Side-chain changes in a minibinder against a bacterial DUF2007 domain-containing protein

Target sequence, possibly a single domain of the protein: MNWVTVHKANGVTAAEILKNMLESFGIPARVSYEAAGKIYGLTMDGMGVAALLVPENRAQEAQDILAEHFTVEA

Starting design, an 86-residue minibinder: MSRNQRLLKIFIGYLLGVANELIKNPSPKLRNQLGRAAEKARERYSDPDAKELIKLAFKIKNAKSKEELREAKKELYKARKRIEAQ

The site lay on the target's helices, spanning Thr13 to Phe25 and Asp64 to Glu73. From the binder's first helix, Arg6 formed a salt bridge with target Glu68, Lys9 lay against Phe25, and Ile10 sat among Phe25, Ile65, Glu68 and His69. Binder Tyr14 met target Ile17 and His69, Val18 met Ile17, and Glu21 rested on Ile17 and the like-charged Glu16. The Asn20 residues of the two chains shared a hydrogen bond. From the binder's second helix, Leu30 reached target Ile17, and Lys40 hydrogen-bonded to the backbone of Glu73.

All structures and outcomes described here were computed predictions, not laboratory measurements. Each variant was made from, and compared with, the best design up to that point, termed the parent.

1. K9Q/R44Q was predicted to weaken binding. In the parent, binder Lys9 lay against target Phe25, and Arg44 on the second helix grazed Val72. The variant could not be placed confidently on the target. Both changes shortened a side chain and removed a positive charge facing an acidic target, but their effects could not be separated.

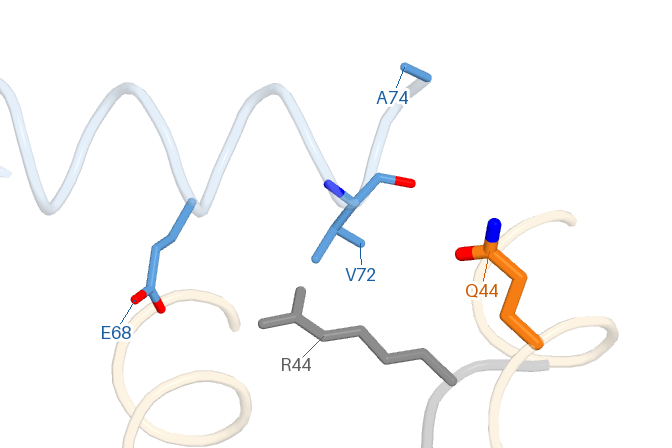
R44Q near target Glu68, Val72 and Ala74, with the old side chain in gray, the new one in orange and target residues in blue. Dashes in these pictures mark polar contacts in a single prediction; the text follows the consensus of the predictions, so the two can differ.

2. The binder bearing G17L underperformed the parent in the prediction. Binder Gly17, on the first helix, had lightly touched target Ile17 and Asn20, and with leucine no reliable pose emerged. Glycine lets helices approach closely, so a bulky side chain probably had no room here.

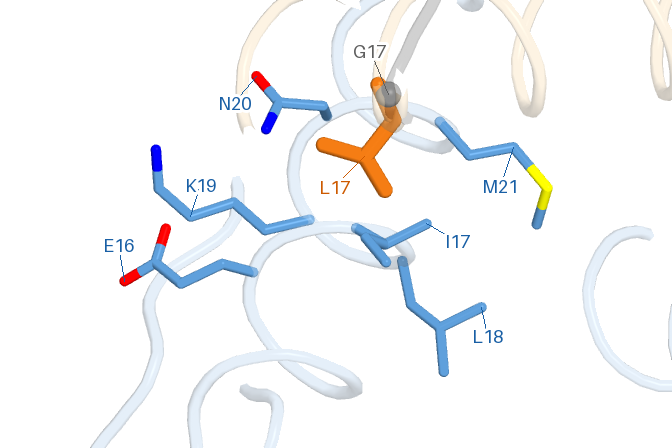
G17L laid onto the parent's pose, beside target Glu16 to Met21.

3. For R80H, the computed verdict on binding was unfavorable. Arg80, on the binder's fourth helix, had only brushed target Ser24, yet replacing its flexible chain with a ring left the pose uncertain. So slight a contact did not explain the loss.

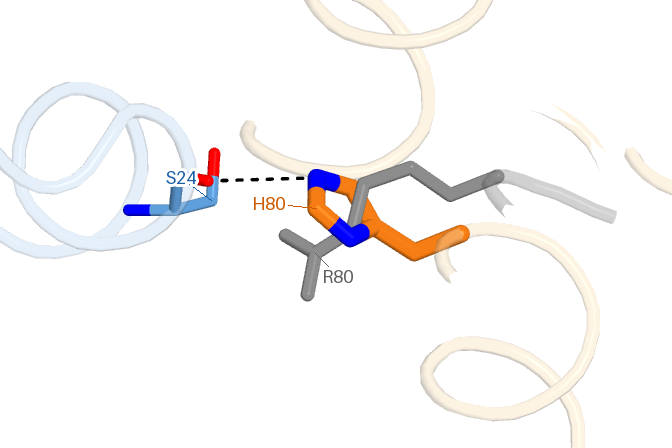
R80H with target Ser24.

4. L16Q/R44Q had no clear effect on predicted binding. Leu16, on the binder's first helix, had made no steady contact, whereas Gln16 grazed target Asn20 and Ser24. Gln44 brushed Val72 as arginine had. The backbone of binder Gly13 also gained a hydrogen bond to target Asn20, and binder Glu21 reached Thr13, without net benefit. Tolerance of R44Q here cast suspicion on K9Q in variant 1, although the accompanying changes differed.

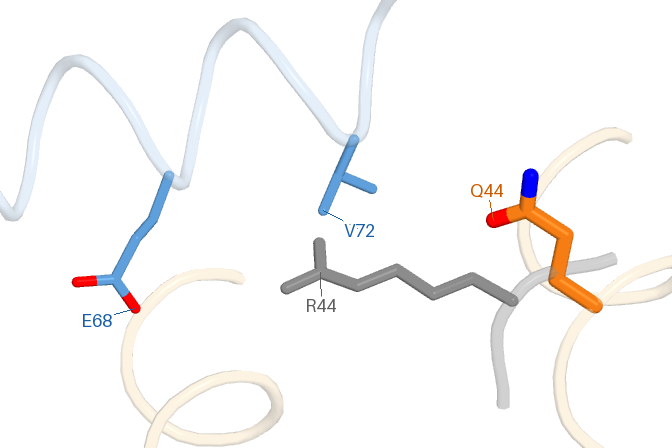
R44Q with target Glu68 and Val72.

5. The binder bearing G13T was predicted to bind less well than the parent. Binder Gly13 had lain just within reach of target Met21 and Ser24, and threonine gave no dependable pose. As at position 17, a side chain likely obstructed the close approach of the first helix.

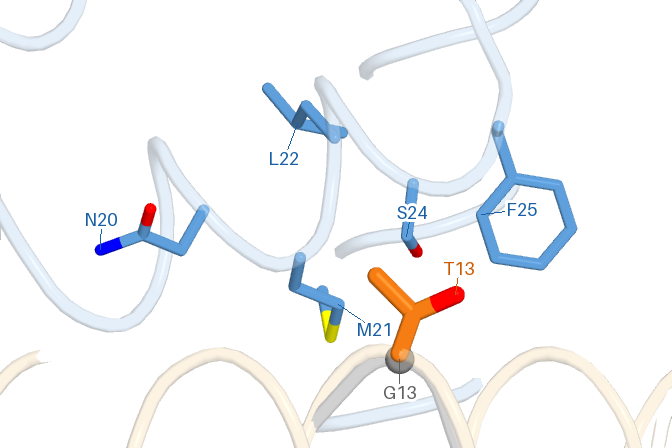
G13T laid onto the parent's pose, beside target Asn20, Met21, Ser24 and Phe25.

6. With R80Q, the predicted verdict was strongly favorable, and this variant became the parent. Binder Gln80 touched target Ser24 as lightly as arginine had. Binder Glu21 gained packing against Thr13, but it had done so in variant 4 without benefit. The contacts therefore left the large gain unexplained, and since histidine had fared poorly here, removing the charge was not a sufficient reason either.

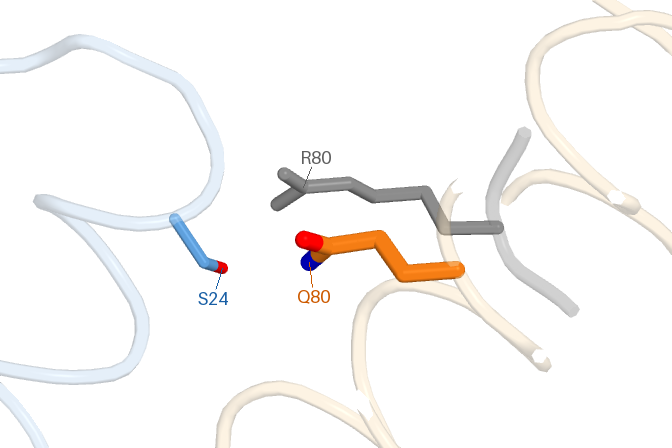
R80Q with target Ser24.

7. V18F/L30R left predicted binding about the same. Binder Phe18 lay against target Ile17 as valine had, while Arg30 exchanged leucine's contact with Ile17 for one with Thr13. This end of the interface appeared to have room for larger residues, although one change might have offset the other.

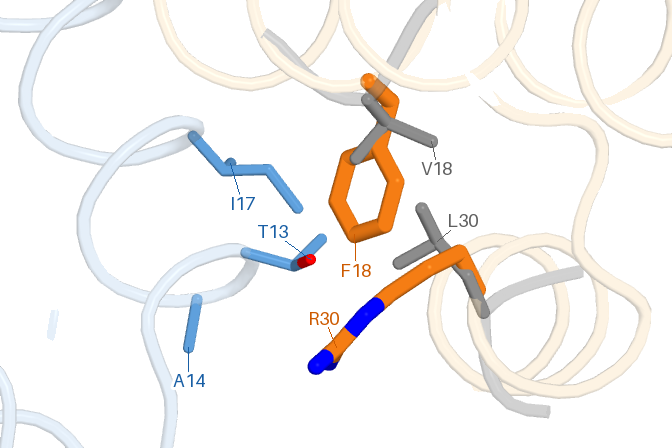
V18F/L30R with target Thr13, Ala14 and Ile17.

8. The binder bearing L16I/E21R fell far below the parent in predicted binding. Binder Leu16 had grazed target Asn20, and Glu21 had rested on Thr13, Glu16 and Ile17. Arginine might have been expected to pair with Glu16 and relieve the like-charge contact, but no confident complex was obtained. Either its bulk or the branching of isoleucine close to the helix backbone could have been responsible.

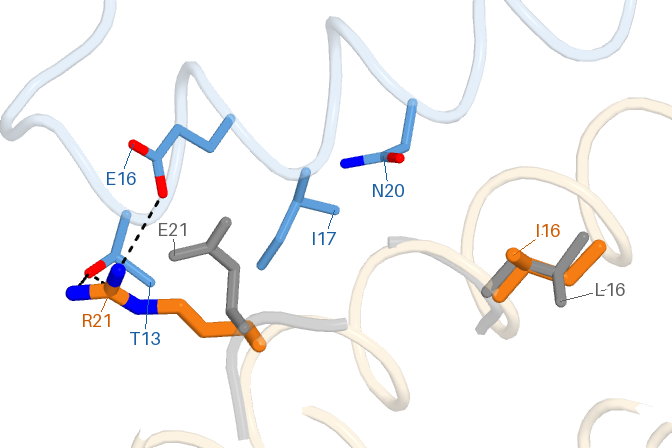
L16I/E21R with target Thr13, Glu16, Ile17 and Asn20.

9. The modelled verdict on Q80N/E84Q was unfavorable. Asn80, one methylene shorter than glutamine, no longer reached target Ser24 steadily, and position 84 on the same binder helix made no lasting contact before or after. Binder Tyr45 also lost its packing against target Val72. The result was compatible with a preference for glutamine at position 80, but did not isolate it.

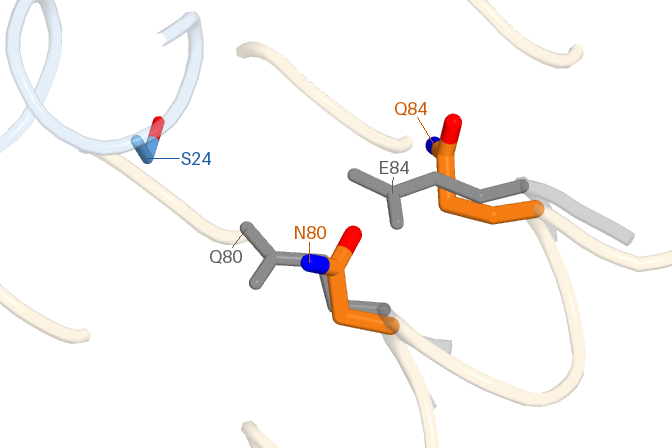
Q80N/E84Q with target Ser24.

10. L30G weakened predicted binding. Binder Leu30 had covered part of target Ile17, whereas glycine merely brushed Thr13, and the hydrogen bond between the two Asn20 residues disappeared. Given the tolerance of arginine in variant 7, position 30 seemed to need a side chain long enough to reach the target, rather than leucine specifically. Glycine may also have loosened the second helix.

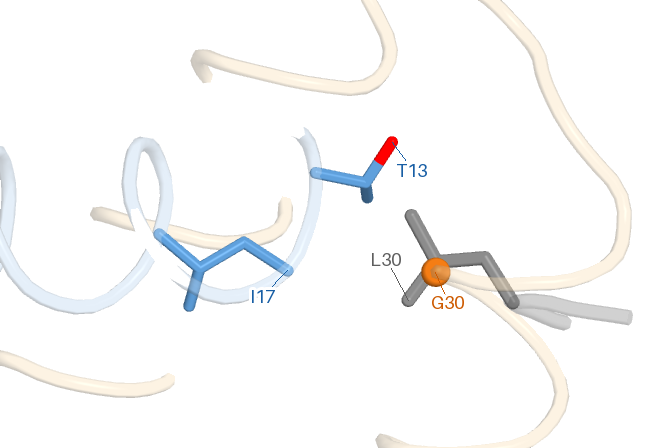
L30G with target Thr13 and Ile17.

11. The binder bearing I10A/L30Q was computed to underperform the parent by a wide margin. Binder Ile10 had filled the space among target Phe25, Ile65, Glu68 and His69, and Leu30 had lain on Ile17. The variant had no reliable pose. Alanine would leave much of that largely nonpolar pocket empty, a plausible cause, though glutamine at position 30 may have contributed.

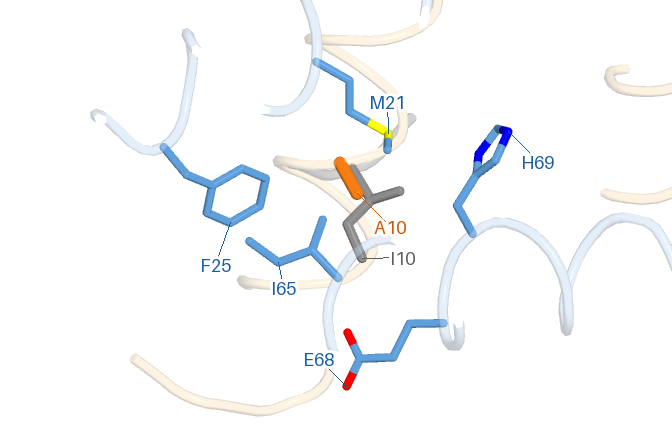
I10A with target Met21, Phe25, Ile65, Glu68 and His69.

12. For Y14H, the predicted verdict was strongly unfavorable. Binder Tyr14 had bridged target Ile17 and His69, linking the two stretches of the site, and with histidine the binder could not be confidently positioned. The smaller, more polar ring probably could not cover the same surface.

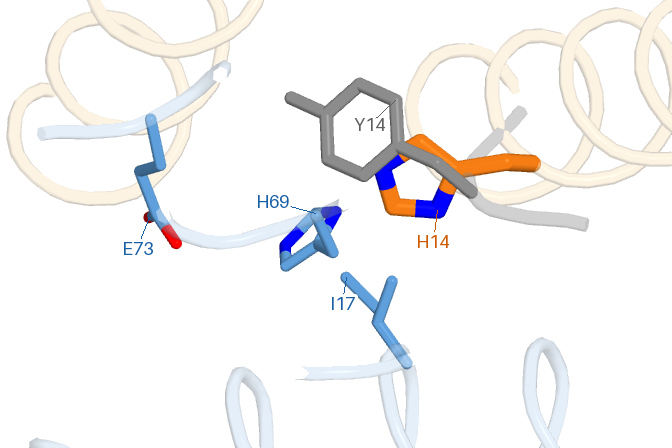
Y14H with target Ile17, His69 and Glu73.

13. K9L improved predicted binding and was carried forward alongside R80Q. Binder residue 9 lay against target Phe25 both before and after. Leucine presumably suited the aromatic ring better, offering a branched hydrocarbon surface with no charged group to keep solvated.

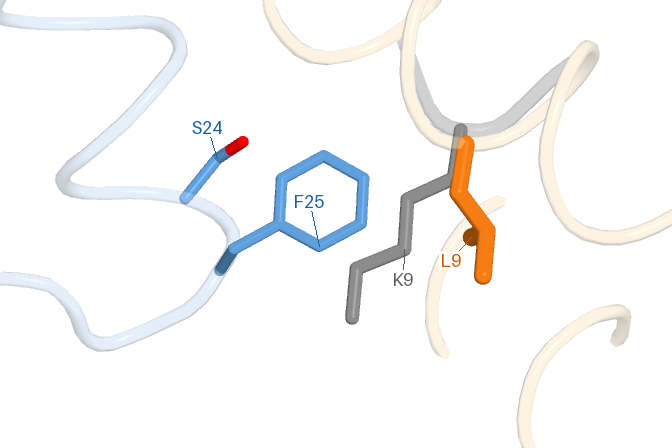
K9L with target Ser24 and Phe25.

14. The binder bearing S46T performed like the parent in the prediction. Position 46 lay in a binder loop, and neither serine nor threonine made steady contact with the target, so the added methyl group had no evident role at the interface.

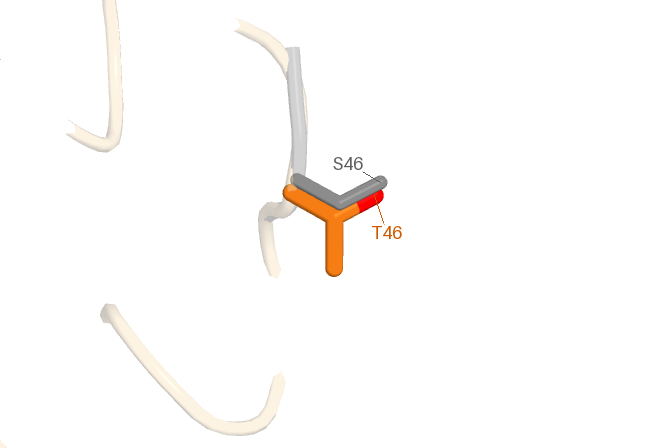
S46T, with no target residue close enough to be drawn.

15. With L7A/A37H, the computed verdict was favorable, and both changes entered the parent. On the binder's second helix, Ala37 had made no steady contact, whereas His37 packed against target Val72 and Glu73 and hydrogen-bonded to Glu73. On the first helix, Ala7 kept leucine's light touch on Glu68 but lost that on Val72. Binder Lys40 gained packing on Val72, while the two Asn20 residues lost theirs but stayed hydrogen-bonded. Histidine's combination of a flat ring and polar nitrogens suited this mixed surface, and the smaller Ala7 may have made room, but neither change was tested alone.

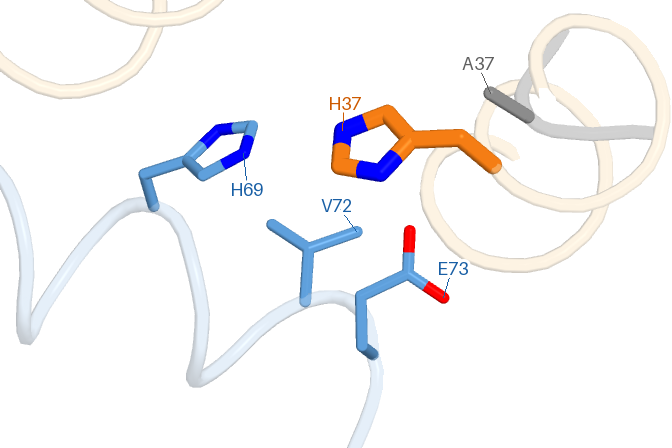
A37H with target His69, Val72 and Glu73.

16. L9E greatly weakened predicted binding. Binder Glu9 still lay against target Phe25, so the mere presence of the contact did not decide the outcome. A carboxylate is costly to shield from water and would be unwelcome near an acidic target, which may explain why it suited this position so much less than leucine.

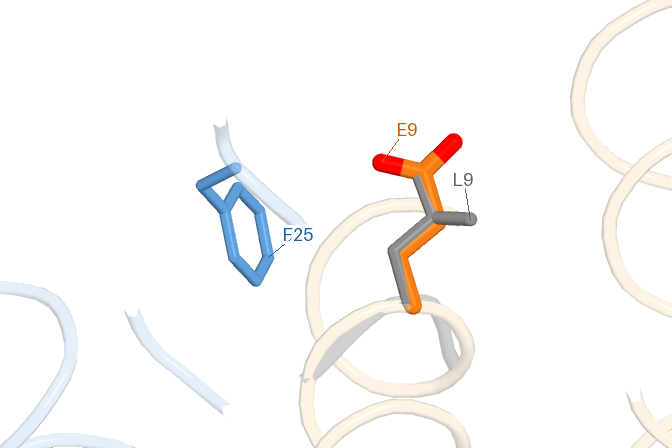
L9E with target Phe25.

17. The binder bearing Y14S was predicted to perform far worse than the parent. Serine removed the binder ring that had spanned target Ile17 and His69, and no trustworthy pose remained. Together with Y14H, this suggested that the position needed a large aromatic surface, for which neither a hydroxyl nor a small polar ring could substitute.

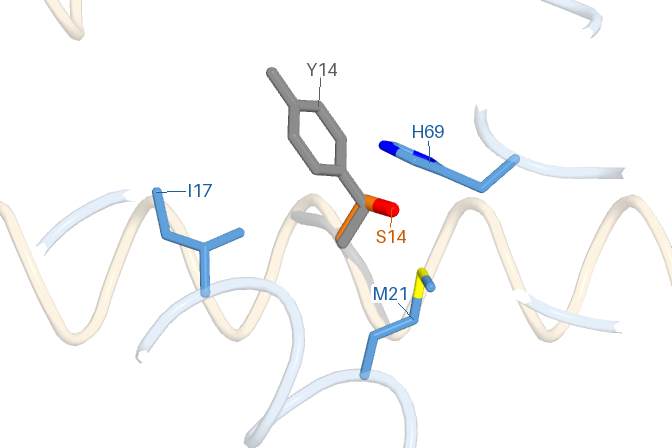
Y14S laid onto the parent's pose, with target Ile17, Met21 and His69.

18. The modelled verdict on E21T/A41F was neutral. Binder Thr21 removed the like-charge contact with target Glu16, but only grazed Thr13 and Ile17, where glutamate had packed. On the second helix, Phe41 turned alanine's slight touch on target Val72 into full packing. Gains and losses may have cancelled, or both changes may have mattered little.

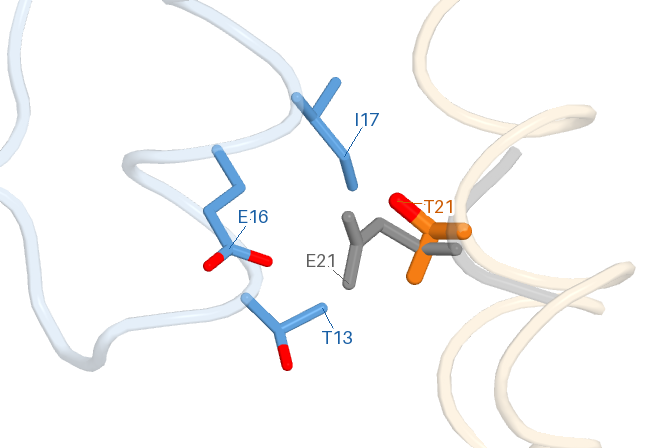
E21T with target Thr13, Glu16 and Ile17.

19. G17N sharply weakened predicted binding. Binder Gly17 had sat close to target Ile17 and Asn20, and asparagine left no confident placement. Because a polar and a nonpolar replacement had both fared poorly, lack of space was a likelier explanation than polarity.

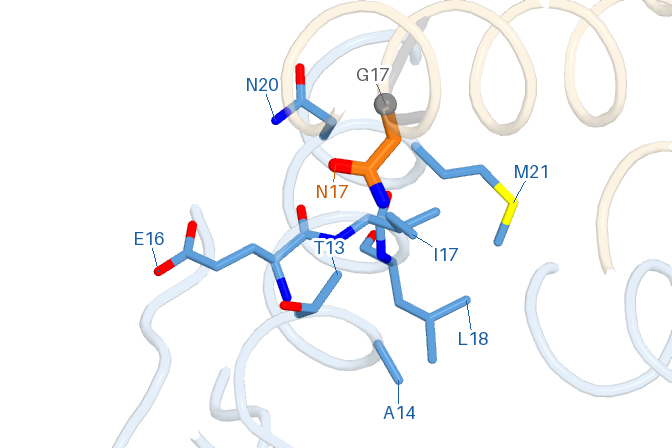
G17N laid onto the parent's pose, with target residues including Glu16, Ile17, Asn20 and Met21.

The best design overall was variant 15, carrying L7A/K9L/A37H/R80Q. It was predicted to bind far better than the starting design, with a confidently modelled interface.

Final sequence: MSRNQRALLIFIGYLLGVANELIKNPSPKLRNQLGRHAEKARERYSDPDAKELIKLAFKIKNAKSKEELREAKKELYKAQKRIEAQ

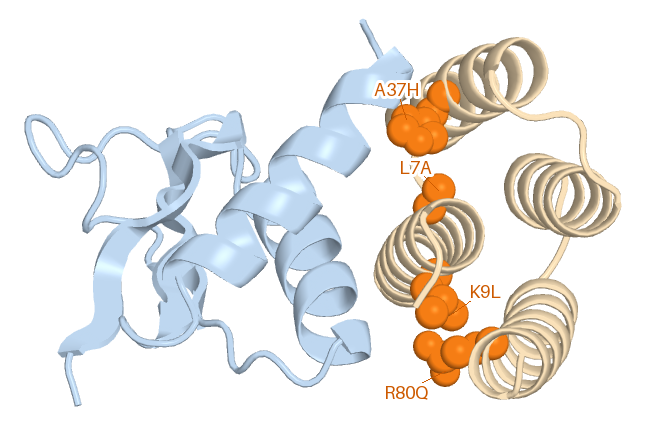
The final complex, with the target in pale blue, the binder in pale orange and side chains that differ from the start as orange spheres.

Against this target, the predictions favored a first helix lying close to the surface and covering its nonpolar residues. Leucine was the best residue tried at binder position 9, against target Phe25, and Tyr14 was needed across Ile17 and His69. Ile10 filled the pocket at Phe25 and Ile65, although it was changed only in combination. Glycine was preferred at positions 13 and 17, apparently for lack of room. The salt bridge from binder Arg6 to target Glu68 and the hydrogen bond between the Asn20 residues were present in the final design, but neither binder residue was varied.

Beyond the first helix, the predictions favored a substantial side chain at binder position 30, near target Ile17 and Thr13, and histidine at 37, together with alanine at 7, for engaging Val72 and Glu73. Glutamine at 80 gave the largest gain, for reasons its contacts did not reveal. The changes to avoid were enlarging either of those glycines, shrinking Tyr14, stripping the side chain from position 30, placing an acid against Phe25 and putting histidine at 80. Neither variant that removed the like-charge contact with target Glu16 improved predicted binding.